# Substitutions in a nanobody against Porphyromonas structural protein P5

The target is structural protein P5 from Porphyromonas, or possibly one domain of it.

Target sequence: MKKSLPRGLRNNNPLNIRRTSDKWRGLAPTQSDPTFCQFIAPEWGVRAAIVILRNYQRRYHLHTLTEILHRYAPTNENHTERYIERVSTRAKIQRDVPLDLANRDLVYRLIEAMWQVECGVPGDPTAINKGLDLAGL

Starting nanobody, numbered sequentially along the chain: QVKLEESGGGLVQAGGSLRLSCAASGSISDDSVMGWFRQAPGKEREFVADIRLDDGYTYYADSVKGRFTIYRDNYKNTVYLQMNSLKPEDTAVYYCNAMGPDSGVEYWGQGTQVTVSS

Backbone model:
Amino acid sequence: MKKSLPRGLRNNNPLNIRRTSDKWRGLAPTQSDPTFCQFIAPEWGVRAAIVILRNYQRRYHLHTLTEILHRYAPTNENHTERYIERVSTRAKIQRDVPLDLANRDLVYRLIEAMWQVECGVPGDPTAINKGLDLAGL
Amino acid sequence: QVKLEESGGGLVQAGGSLRLSCAASGSISDDSVMGWFRQAPGKEREFVADIRLDDGYTYYADSVKGRFTIYRDNYKNTVYLQMNSLKPEDTAVYYCNAMGPDSGVEYWGQGTQVTVSS
């Protein structure tokens, strides 16, 4: 008997990246979720999330946790504020200080905290480290 | 697919002004960013300026700050680069660029030549 898994874990997309016209590396050949991407393994979803954060900084000029999460999770003020607080606390990242996305340890903690918010469970260290490797960290 | 068409390049004397235009055709989302890069002969392509289409936030390279202004058309997917107080060092091919909101898929125009004579 299979146990129910959070949607992000079922999709190998622990950061719940939405489907667009983008052709992410590591997408599964079958895409059965109408809203979220499905990857062949979770490290590809982690890599994709890191690429998104880099582009936020490079082209959208979003540098702090607050700025980034307002774009990443824009649902409403209360939801986004709670998301920021949870990630800031869990990852030990000050919310209004510019992030160094070249710092592997910082990115690990950020991704792990976002994974917890998105999936409701701690991030898998093996998948996160593989994703960091794929993103060149 | 998004297609970008630049116009407005040309020859101008130092101290002069030019306005570049970039029209996007095809499907471009309002949460995209559009901007300009330039490449002088023998140099790497460098960032000039960009603008977020949803809220109009602008960002400039230090070398053009205060001289160049980027802005968007209220109607459509068109951005402009007003270039004032032009210097010979601004001579380059100027490329329009657009980036989608998530994956960072980039679209590039064909480029328009700007030549600033001394």

All structures here are predicted, and each verdict on binding is computed from them rather than measured.

## Step 1: R to V at position 52

Changing R to V at position 52, in the binder's CDR2, is predicted to be strongly deleterious. The arginine lies against target Y60 and hydrogen bonds to its backbone, whereas the valine variant cannot be placed reliably. Valine probably fails because its short side chain cannot donate that bond. The starting design remains the running best.

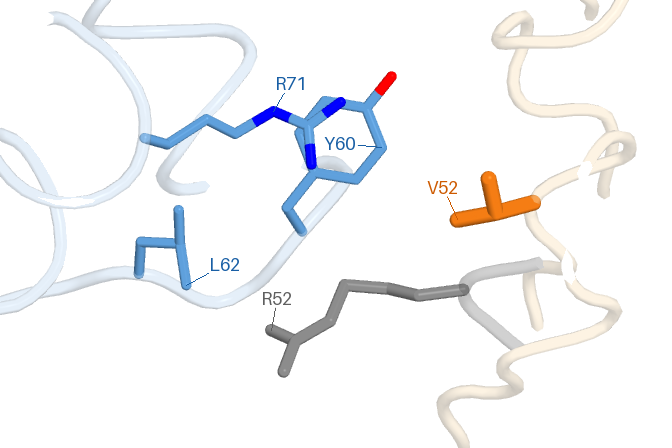
R to V at position 52 near target Y60, L62 and R71, with the old side chain gray, the new one orange and target residues blue. Only one of the repeated predictions is pictured each time, with dashes for its possible hydrogen bonds; the description keeps to bonds found in a majority of the models.

## Step 2: G to D at position 104

In CDR3, G to D at position 104 is predicted to be advantageous. Glycine only grazes target N55. Aspartate rests against target W24, hydrogen bonds to the backbone of R25 and forms a salt bridge with R47, so the gain plausibly comes from placing an acid beside a basic patch. Binder V33 and P101 also gain contacts. D104 is carried forward.

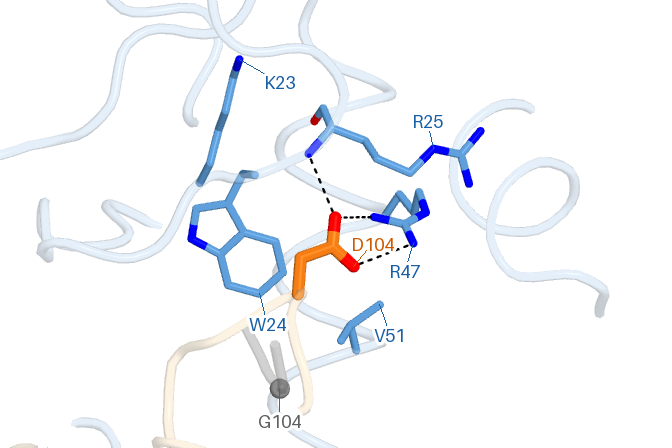
G to D at position 104 near target W24, R25 and R47, with the old binder laid onto the new pose.

## Step 3: D to I at position 31 and D to L at position 104

With D to I at position 31 in CDR1 and D to L at position 104, the nanobody is much less likely to bind, by the model. In the running best, the backbone of D31 hydrogen bonds to target Y60, and D104 pairs with target R47. The variant has no dependable pose. Losing the salt bridge is a plausible cause, but the two substitutions cannot be separated.

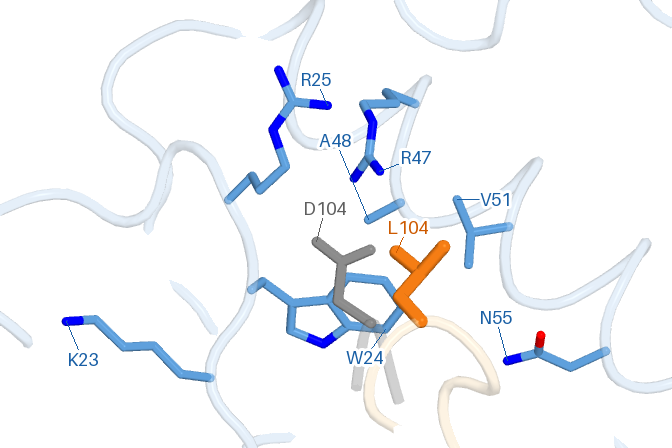
D to L at position 104 near target W24, R25 and R47, with the variant laid onto the earlier pose.

## Step 4: E to Y at position 106

The CDR3 substitution E to Y at position 106 is predicted to be damaging. Glutamate forms a salt bridge with target R58, while tyrosine only brushes target N55 and R59. The bulky ring may suit this spot poorly; this step alone does not show that the lost charge matters.

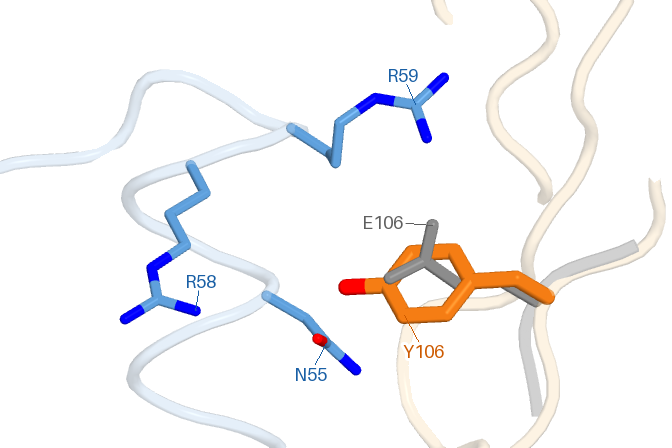
E to Y at position 106, with target N55, R58 and R59.

## Step 5: S to L at position 103

A severely damaging effect is predicted for S to L at position 103 in CDR3. Serine sits against target D22 and hydrogen bonds to it, while its backbone bonds to target N55. With leucine, no convincing complex emerges. The site appears to need a small polar side chain.

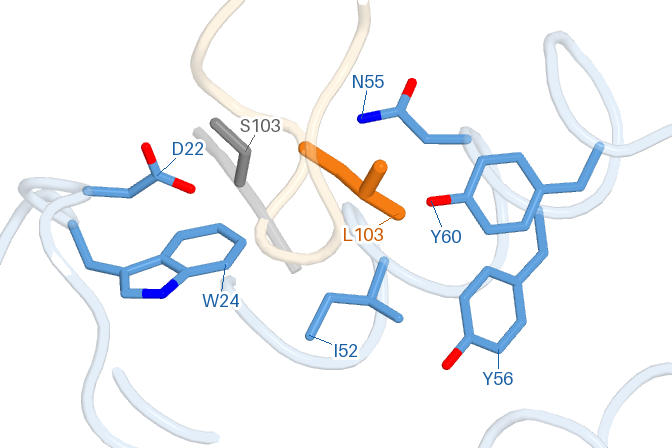
S to L at position 103, with target D22, W24 and N55.

## Step 6: Y to V at position 57 and Y to Q at position 59

Together, Y to V at position 57 and Y to Q at position 59 are predicted to be deleterious. Both CDR2 tyrosines lie against target H61. Valine loses that contact, while glutamine keeps it and adds a hydrogen bond. Binder D50 also lets go of H61, so the new bond may not repay the looser packing around the histidine.

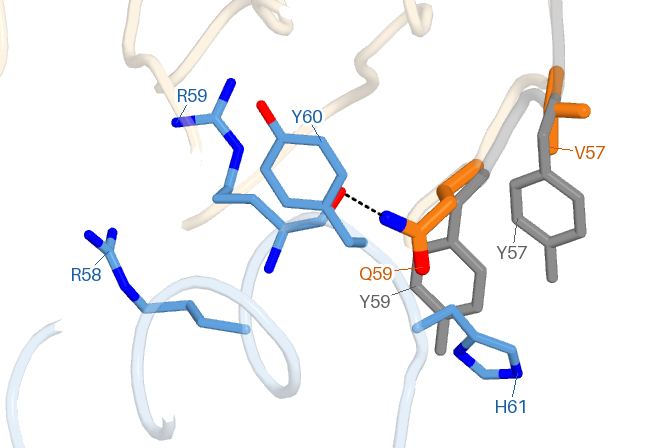
Y to V at position 57 and Y to Q at position 59, with target R58, R59, Y60 and H61.

## Step 7: Y to H at position 59

By the model, Y to H at position 59 makes the nanobody less likely to bind. Either ring rests on target H61, so the contacts do not explain the difference.

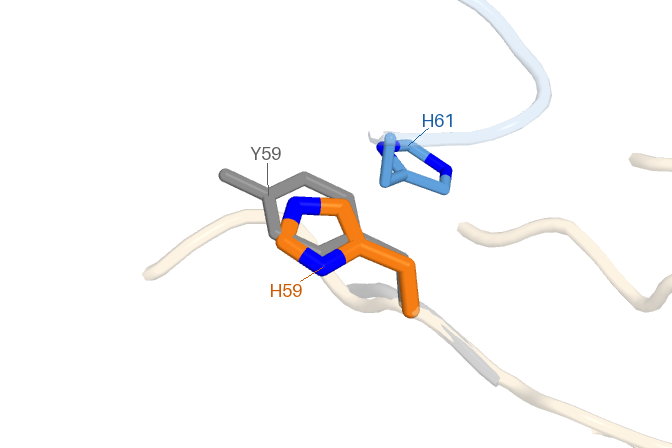
Y to H at position 59, beside target H61.

## Step 8: Y to R at position 57

Substituting Y to R at position 57 is predicted to be neutral. Arginine gives up the tyrosine's contact with target H61 and finds no lasting partner. Elsewhere, binder D31 replaces D54 in a salt bridge with target R71. The ring at position 57 seems dispensable, but the running best is unchanged.

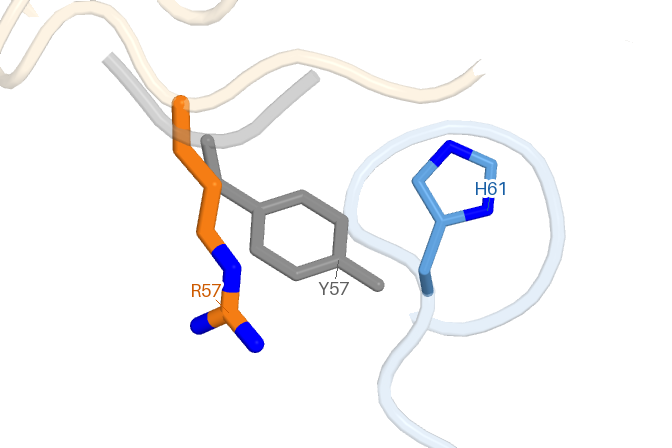
Y to R at position 57, beside target H61.

## Step 9: Y to R at position 59

The prediction for Y to R at position 59 is a deleterious effect. Instead of resting on target H61, the new arginine hydrogen bonds to the backbone of target R58 and approaches the positive charge of target R59. Binder D50 loses its hold on H61 too. Repulsion and lost packing may both contribute.

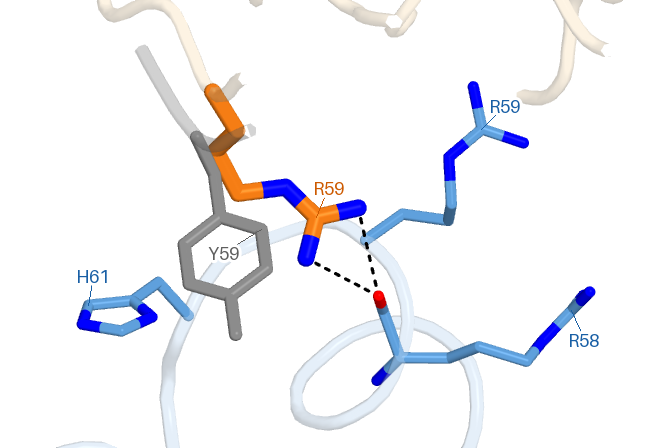
Y to R at binder position 59, with target R58, R59 and H61.

## Step 10: E to S at position 106

Changing E to S at position 106 is predicted to be tolerated, with no real gain or loss. The salt bridge to target R58 disappears, and serine makes no stable contact. That bridge therefore seems to contribute little, which points to tyrosine's bulk as the problem in step 4. The running best keeps E106.

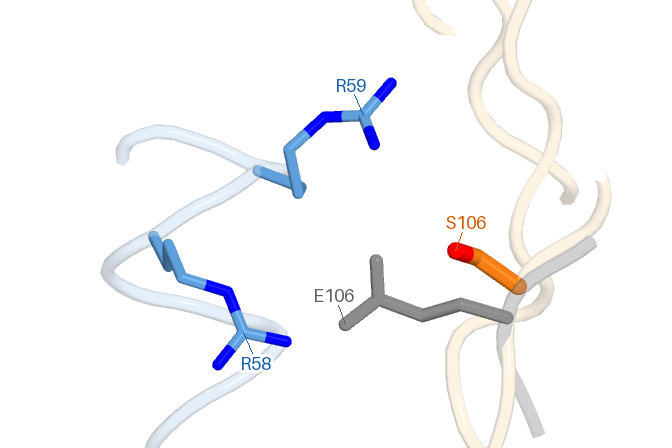
E to S at position 106, with target R58 and R59.

## Step 11: R to L at position 52

With R to L at position 52, binding is far less likely, by the model. Leucine still touches target Y60 and removes a positive charge near target R71, but it cannot hydrogen bond to the Y60 backbone. Binder D54, Y57 and Y107 also lose contacts. As with valine, a hydrophobic side chain seems unable to replace arginine's polar bond.

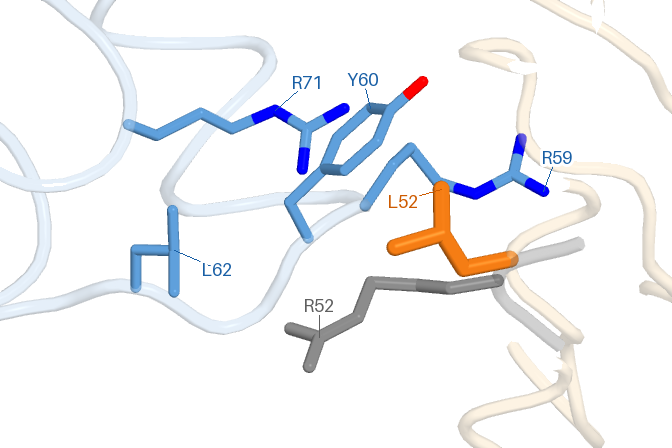
R to L at position 52, with target Y60, L62 and R71.

## Step 12: N to D at position 97 and G to N at position 100

The CDR3 pair N to D at position 97 and G to N at position 100 is predicted to be highly beneficial. At position 97, a hydrogen bond to target R59 becomes a salt bridge. Position 100 touches the target only lightly, at N55 and Y60 before and at T20, D22 and N55 afterwards. Target R71 also trades binder D54 for D31 and D102.

The new charge pair with R59 is an attractive explanation, although neither substitution is tested alone. Both enter the running best.

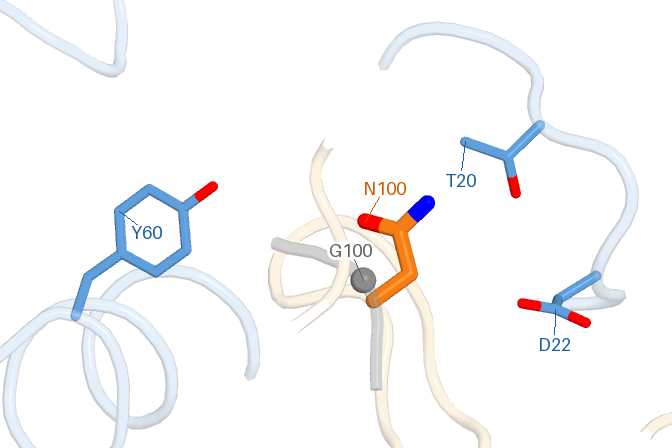
G to N at position 100, with target T20, D22 and Y60.

## Step 13: D to W at position 97

Substituting D to W at position 97 is predicted to be severely deleterious. Tryptophan lies against target R59 but cannot form aspartate's salt bridge. Binder F37 loses its packing on that arginine, and binder D50 and E106 lose salt bridges to target R59 and R58, respectively. The large ring probably disrupts the whole arrangement.

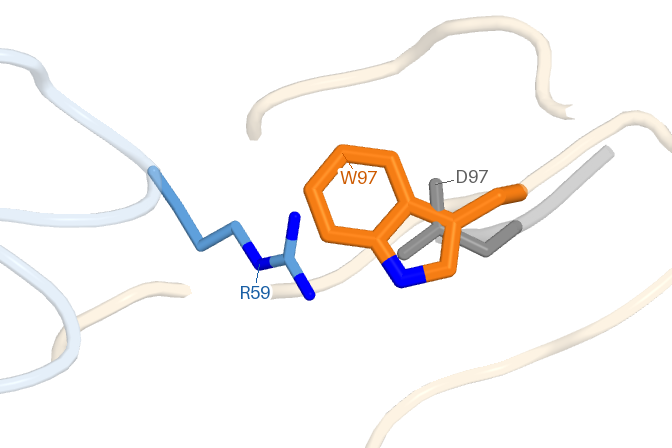
D to W at position 97, beside target R59.

## Step 14: D to N at position 102

In CDR3, D to N at position 102 is predicted to be beneficial. Asparagine keeps the packing and hydrogen bond with target Y56 but gives up the salt bridge to target R71. Binder D54 regains that arginine, and binder P101 settles against target N55. A neutral amide may allow a better arrangement of these neighbours. N102 joins the running best.

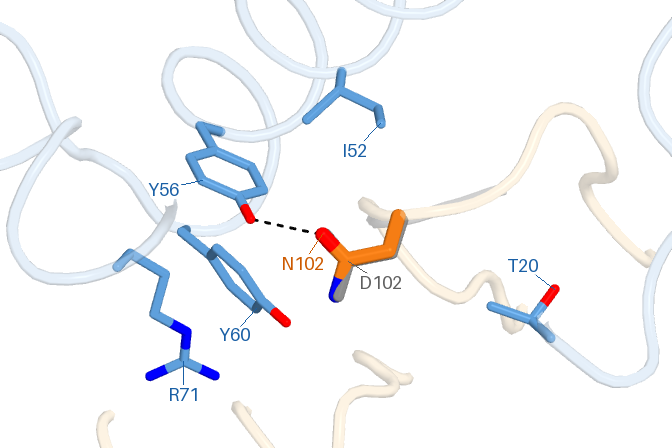
D to N at position 102, with target Y56, Y60 and R71.

## Step 15: D to N at position 50 and D to S at position 104

Combining D to N at position 50 in CDR2 with D to S at position 104 is predicted to be highly damaging. Binder D50 pairs with target R59 and bonds to H61, while binder D104 pairs with target R47 and rests on W24. Without these acids, the binder's placement is uncertain. Lost charge pairing is a likely cause, though each position's share is unknown.

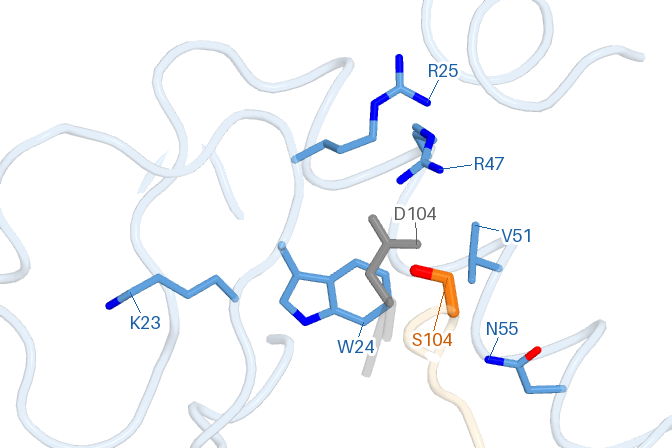
D to S at position 104 near target W24, R25 and R47, with the variant laid onto the earlier pose.

## Step 16: Y to R at position 59 and N to S at position 100

A variant with Y to R at position 59 and N to S at position 100 is much less likely to bind, by the model. The arginine keeps contact with target H61 and bonds to it, but again lies near target R59, and binder D50 again loses H61. Serine, like asparagine, only skims the target. The echo of step 9 suggests the arginine contributes, without excluding a cost from serine.

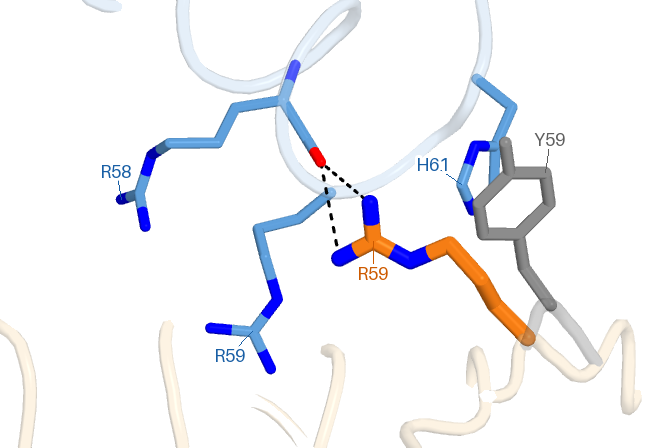
Y to R at binder position 59, with target R58, R59 and H61.

## Step 17: S to Y at position 103

Changing S to Y at position 103 is predicted to be strongly damaging. Tyrosine lies against target T20 and D22, but the hydrogen bonds to target D22 and N55 are gone, as is the bond from binder Y107 to D22. Like leucine, it is probably too large for this polar site.

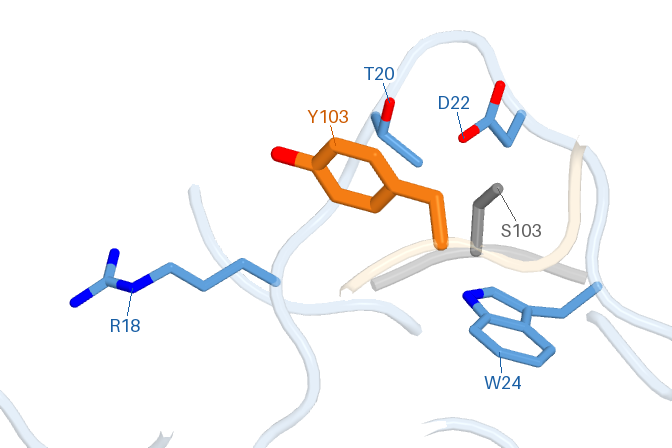
S to Y at position 103, with target T20, D22 and W24.

## The final design

The overall best comes from step 14 and is much more likely to bind than the start, by the model, with a confidently predicted interface. It carries N to D at position 97, G to N at position 100, D to N at position 102 and G to D at position 104.

Final sequence: QVKLEESGGGLVQAGGSLRLSCAASGSISDDSVMGWFRQAPGKEREFVADIRLDDGYTYYADSVKGRFTIYRDNYKNTVYLQMNSLKPEDTAVYYCDAMNPNSDVEYWGQGTQVTVSS

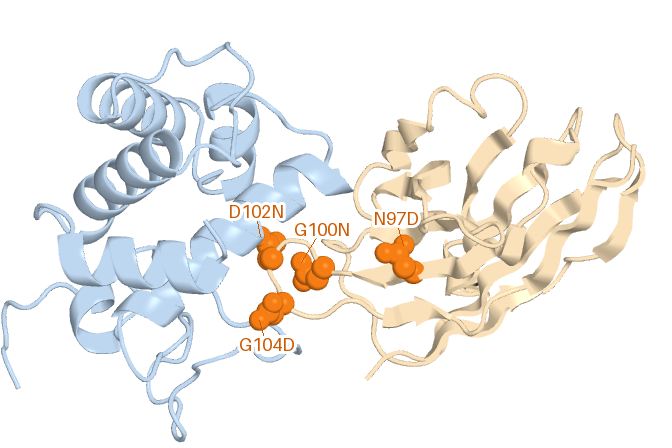
The whole final complex, with the target pale blue, the binder pale orange and side chains that differ from the start as orange spheres.

## What this target wants from a binder

The predictions favor acids facing two target arginines: binder D50 and D97 at R59, and binder D104 at R47. They also favor arginine at binder position 52 to reach the backbone of target Y60, and tyrosine at position 59 against target H61. In CDR3, they prefer a small serine at position 103 beside target D22, and a neutral asparagine at position 102 against target Y56.

Not every modelled contact is needed, since the ring at binder position 57 and the charge at 106 each appear dispensable. The predictions argue against bulky side chains at binder positions 97, 103 and 106, hydrophobic replacements at 52, histidine or arginine at 59, and removing the acids at 50 and 104 together.